Designing a nanobody against the chaperone NapD

A loop tyrosine beside a valine-rich stretch of β-sheet marks this binding site on NapD, a chaperone from Pasteurellaceae. Acidic side chains and a tryptophan lie elsewhere around the site.

Target sequence: MLKKYTVTPMEQAQEWHVCGLVVQCNPQKIAKIKTALLSVPHTEIPAEDVAMGKLVVVMQSHDQHILLEQMEQARDIDGVITVSLVYHQQDDGNN

Starting nanobody: EVQLVESGGGLVQPGGSLTLSCAASGFPVILSYMAWYRQAPGKKRELVAGIMRSGTIGYMDSVKGRFTISRDNAKNSVYLQMNSLRAEDTAVYYCATLLVIYTPTDLTATPLWGQGTLVTVSS

This is the structural model for those sequences.
Amino acid sequence: MLKKYTVTPMEQAQEWHVCGLVVQCNPQKIAKIKTALLSVPHTEIPAEDVAMGKLVVVMQSHDQHILLEQMEQARDIDGVITVSLVYHQQDDGNN
Amino acid sequence: EVQLVESGGGLVQPGGSLTLSCAASGFPVILSYMAWYRQAPGKKRELVAGIMRSGTIGYMDSVKGRFTISRDNAKNSVYLQMNSLRAEDTAVYYCATLLVIYTPTDLTATPLWGQGTLVTVSS
């Protein structure tokens, strides 16, 4: 179960941040892991493979520190093996 | 072939408007996270606007109320309507997505970027 996060009020944020994750997990627990991830604000799962225990996850937030905490909390979900950052909004694409 | 192609950039006076277009090939825009970024000289690339698969939209604060992201399923394209342009909006604007990759042995994802279109806001 992910810890709940306080959403930063919009009037306090000047930026919008996004990350893309690949989550490897125990295939037998994937449904509960999806439920936990989707409870995170501004989070979607555009792709999954149940047999491989793989999820592609997009997370957004007004605060980059909230995104980092949410990624770390994802690692703590029962049955999650790895969480890999594959897309970040401040990456300049070719580096 | 999988690609993103931006168009619509140009020179405009402050207070003016431009519409940027991003045509996608090889994947469906409406099933994807789509975003516009910009990069001004000497600055880091920044997320301007994003639209999630669900249709949920986020904007950076400085463009709220002035810029609108939208998508068109029939043309497989994403747009950025830019109004009330300011000198600080001068940048190369990039269309981007998180491209999902399926192989027989793996599911992963990678960023896909367009080549960019220059917007110059000058008196």

All structures and binding effects described here come from computation, and none is an experimental result. Residues are numbered sequentially along each chain, without an antibody numbering scheme. Each candidate is made from and compared with the parent, the best design so far.

1. R53E/L107P is predicted to bind far more weakly. In the parent, R53 in CDR2 hydrogen-bonds to target E44 and P46, while L107 in CDR3 rests against target A47, E48, D49, K54 and V56. The candidate has no reliable pose. Glutamate may repel E44, or proline may distort CDR3.

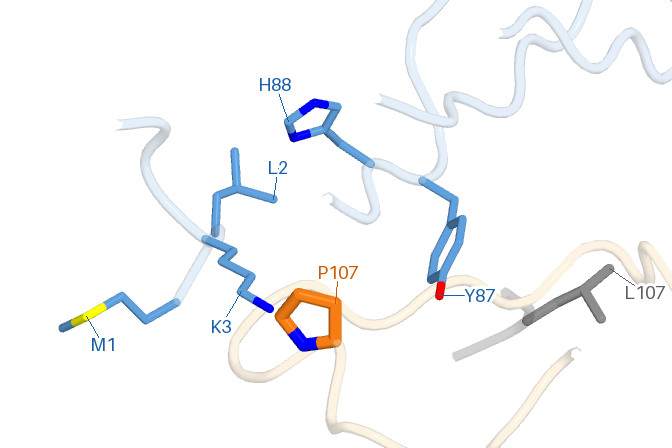
L107P, with the old binder laid onto the new pose, shows the old side chain in gray, the new in orange and target M1, L2, K3, Y87 and H88 in blue. Throughout, dashed lines are the polar contacts of just the one model drawn; a bond that most other predictions lack is treated as absent in the text.

2. Y33I gives a large predicted loss. The CDR1 tyrosine covers target V18, V58 and Y87, and with isoleucine the binder cannot be placed with confidence. A shorter, branched side chain probably cannot span this hydrophobic patch as a ring does.

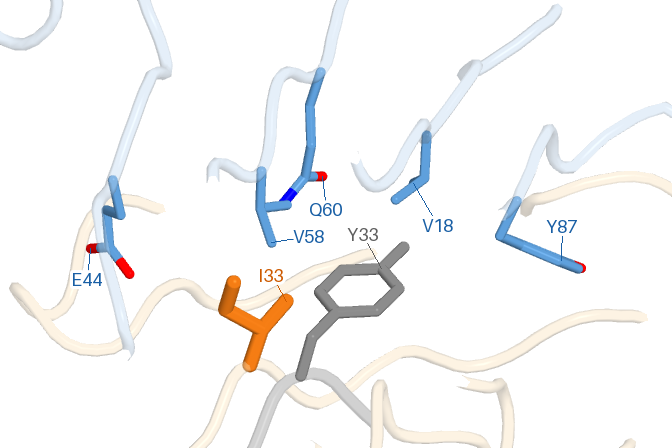
Y33I is shown with target V18, E44, V58, Q60 and Y87.

3. M52K/G58Y underperforms badly in silico. In the parent's CDR2, M52 lies against target E44, V58 and Q60, and G58 grazes target W16. No dependable pose emerges. A charge next to valine or a bulky ring in place of glycine could each be responsible.

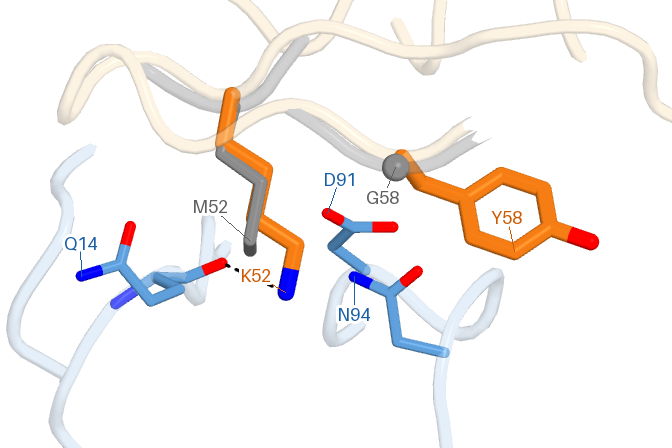
M52K/G58Y appears with target Q14, D91 and N94, the old binder laid onto the new pose.

4. Y102R is predicted to bind more tightly and becomes the parent. The CDR3 tyrosine only brushes target A47 and E48, whereas arginine hydrogen-bonds to the E48 backbone and forms a salt bridge with target D49. A long, positive side chain appears to suit this acidic strand.

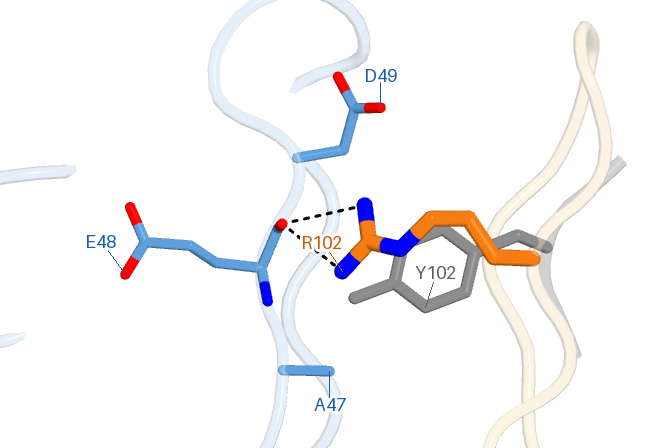
Y102R is shown with target A47, E48 and D49.

5. Y33I, now alongside R102, again brings a large predicted loss. In this parent the tyrosine contacts target V18, V58 and Y87 and hydrogen-bonds to Q60. Isoleucine leaves the pose uncertain, so the new salt bridge apparently cannot make up for the missing ring.

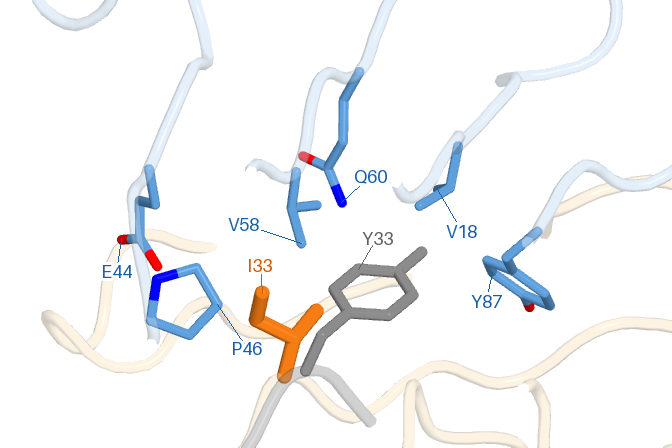
Y33I appears among target V18, E44, P46, V58, Q60 and Y87.

6. R53I leaves predicted binding about the same, and the parent stays. Isoleucine keeps the main-chain hydrogen bond to target E44 and trades arginine's bond to the target P46 backbone for packing against that proline. The E44 bond needs no particular side chain, which may explain the tolerance.

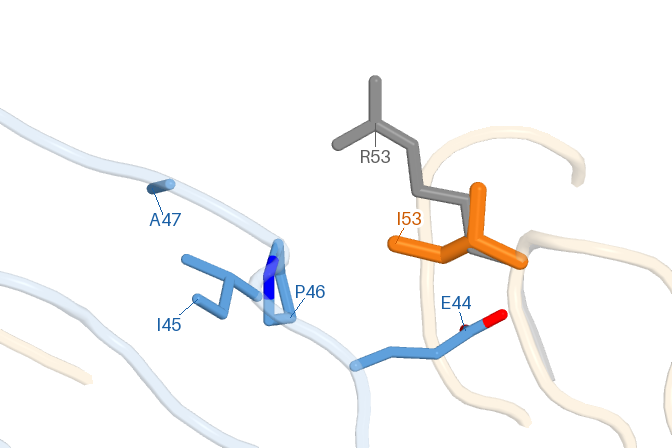
R53I is shown with target E44, I45, P46 and A47.

7. T103I/L107Y is predicted to bind much more weakly. Binder T103 scarcely reaches target M52, while L107 sits among target A47, E48, D49, K54 and V56. Tyrosine may be too large for the leucine's niche, but the pose is unreliable and the substitutions are not tested separately.

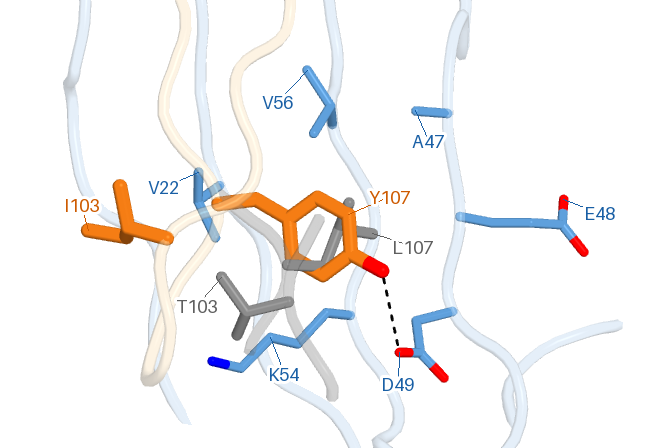
L107Y and T103I appear with target V22, A47, E48, D49, K54 and V56.

8. A109P underperforms by a wide margin in silico. The CDR3 alanine touches target V56, and the proline candidate finds no convincing placement. Proline restricts the backbone and removes its amide hydrogen, which may spoil the loop's shape.

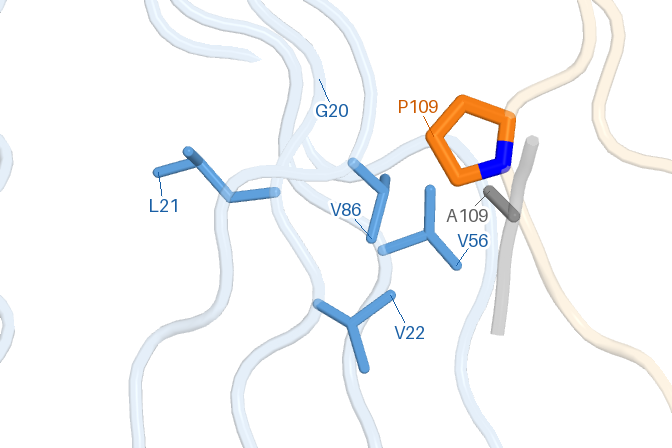
A109P is shown with target G20, L21, V22, V56 and V86.

9. T56L/R102M is a predicted loss. Binder position 56 goes from no steady contact to a glancing one with target H42. Methionine gives up arginine's bonds to target E48 and D49 and only skims A47 and E48. Losing those polar contacts is the likelier cause, given candidate 4, though T56L may contribute.

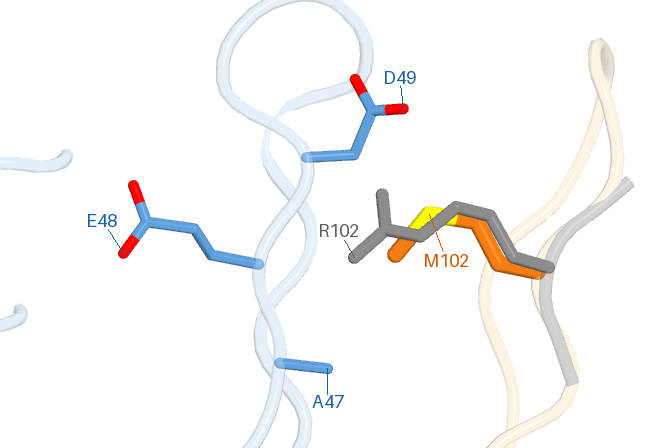
R102M appears beside target A47, E48 and D49.

10. Y33W/G58N outperforms the parent in silico, and both substitutions carry forward. Tryptophan covers target V18, V58 and Y87 as tyrosine does, though it loses contact with Q60 in this model. Asparagine settles against target W16, which glycine hardly reaches. Some framework packing by binder Y37 and L47 disappears. The broader ring, the fuller W16 contact or both may supply the gain.

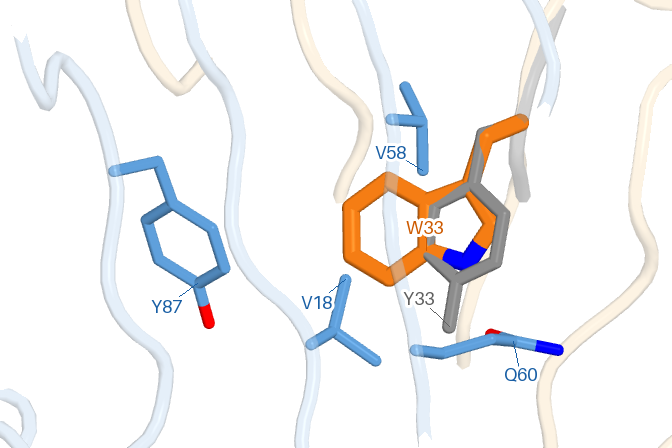
Y33W is shown with target V18, V58, Q60 and Y87.

11. R53H/V100F produces a large predicted loss. The parent's R53 engages target E44 and P46, and V100 in CDR3 meets target A47; the candidate has no trustworthy pose. Since position 53 tolerates isoleucine, crowding by phenylalanine seems more likely, although histidine cannot be excluded.

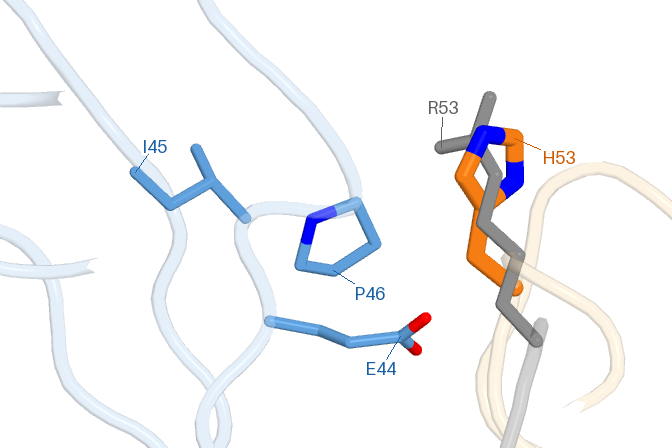
R53H appears with target E44, I45 and P46.

12. N58L is predicted to bind more weakly. Both side chains lie against target W16, so the contacts do not explain the difference. Asparagine's polar amide may suit these surroundings better than a similarly sized hydrocarbon.

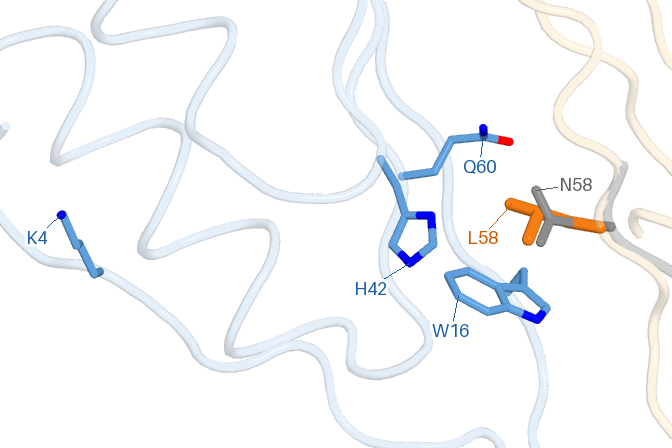
N58L is shown with target K4, W16, H42 and Q60.

13. R53P/A109L yields a predicted gain and becomes the parent. Proline loses the hydrogen bonds to target E44 and P46 and keeps only faint contact there. Leucine retains alanine's contact with target V56 and extends to G20 and V86, plausibly filling space over the sheet. Elsewhere, binder Y59 gains a backbone hydrogen bond to target W16, and binder M52 and L98 reach target V58.

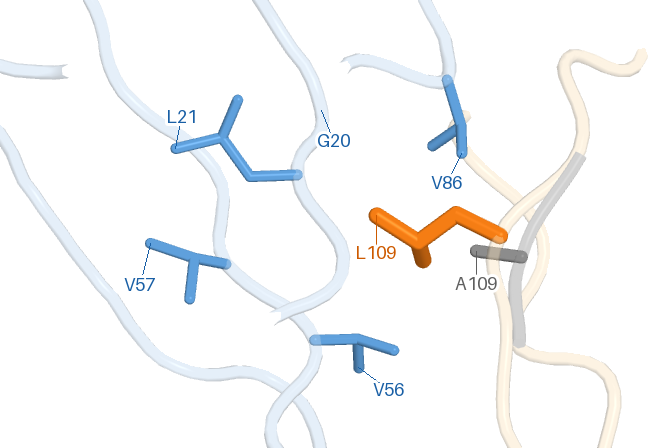
A109L appears with target G20, L21, V56, V57 and V86.

14. P53R makes no appreciable difference in silico, so the parent keeps proline. Arginine restores the bonds to target E44 and P46, while binder Y37 loses its hydrogen bond to target Y87. With either residue serving about equally at position 53, the gain in candidate 13 appears to belong to A109L.

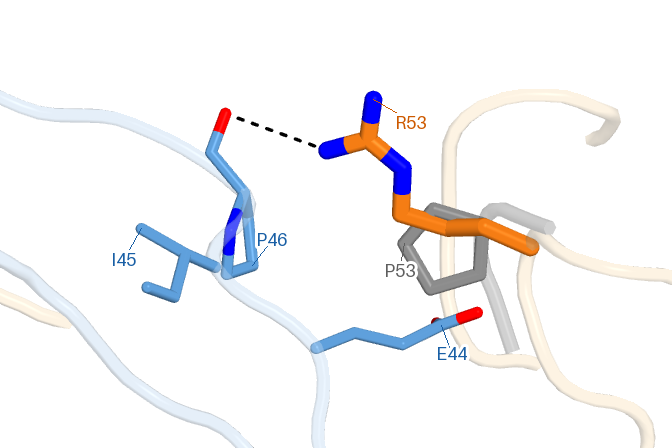
P53R is shown with target E44, I45 and P46.

15. P53R/P111F is predicted to bind more tightly, and both substitutions are kept. Arginine again bonds to target E44 and P46. In CDR3, P111 contacts only target Y87, whereas phenylalanine spreads across V86, Y87 and H88. Binder L107 also gains a backbone hydrogen bond to target K54. Because P53R alone is neutral, the added ring probably accounts for the gain.

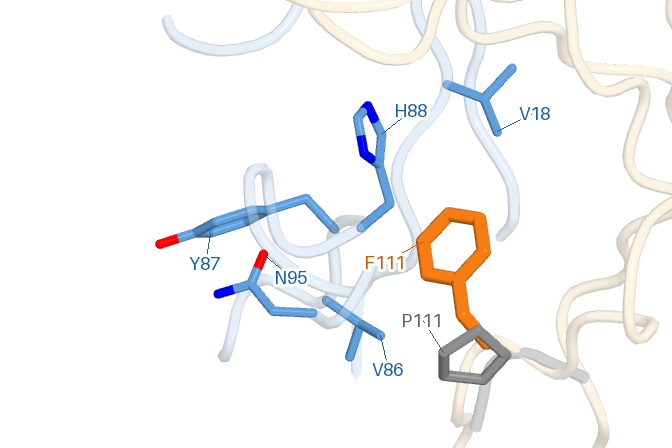
P111F appears with target V18, V86, Y87, H88 and N95.

16. S54N/L98G underperforms heavily in silico. Binder S54 hydrogen-bonds to target E44 through backbone and side chain, but asparagine makes only marginal contact. Glycine removes L98's packing against target V58, and binder W33 loses touch with that valine too. Either the polar or the hydrophobic loss could drive the result.

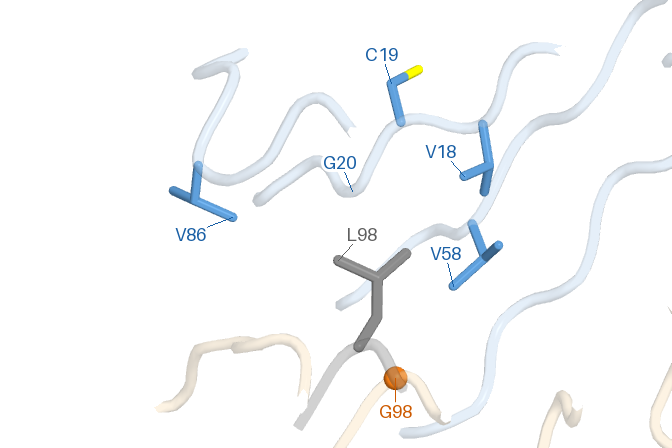
L98G is shown with target V18, C19, G20, V58 and V86.

The best design overall is candidate 15, which carries Y33W/G58N/Y102R/A109L/P111F and is predicted to bind far more tightly than the starting nanobody.

Final sequence: EVQLVESGGGLVQPGGSLTLSCAASGFPVILSWMAWYRQAPGKKRELVAGIMRSGTINYMDSVKGRFTISRDNAKNSVYLQMNSLRAEDTAVYYCATLLVIRTPTDLTLTFLWGQGTLVTVSS

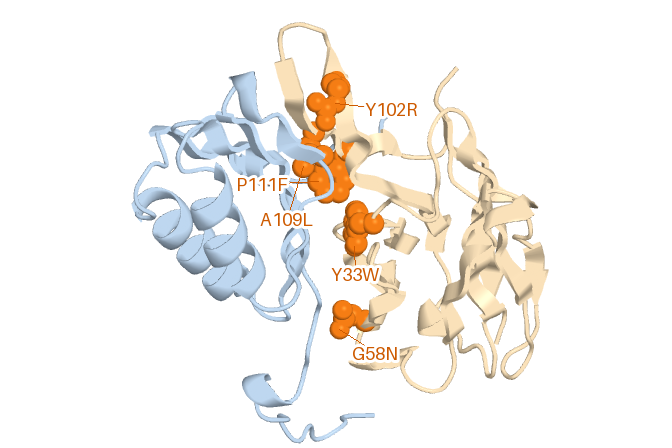
The final complex shows the target in pale blue and the binder in pale orange, with side chains that differ from the start as orange spheres.

The predictions favor a binder that covers NapD's sheet and adjoining loop with hydrophobic side chains. That means an aromatic ring at binder position 33 over target V18 and V58, leucine at 109 against target G20 and V56, and phenylalanine at 111 along target V86, Y87 and H88. Binder M52, L98, V100 and L107 complete this surface and seem worth keeping, although each is replaced only in a paired substitution.

Around that core, the models favor arginine at binder position 102 for target E48 and D49, and asparagine over leucine at 58 beside target W16. They also retain binder S54 bonded to target E44 and binder D106 paired with target K54. Binder position 53 is permissive, accepting arginine, isoleucine or proline. The clearest things to avoid are isoleucine at 33 and proline at 109. The paired losses suggest further caution with lysine at 52, glycine at 98, bulky rings at 100 or 107, proline at 107 and removal of the charge at 102.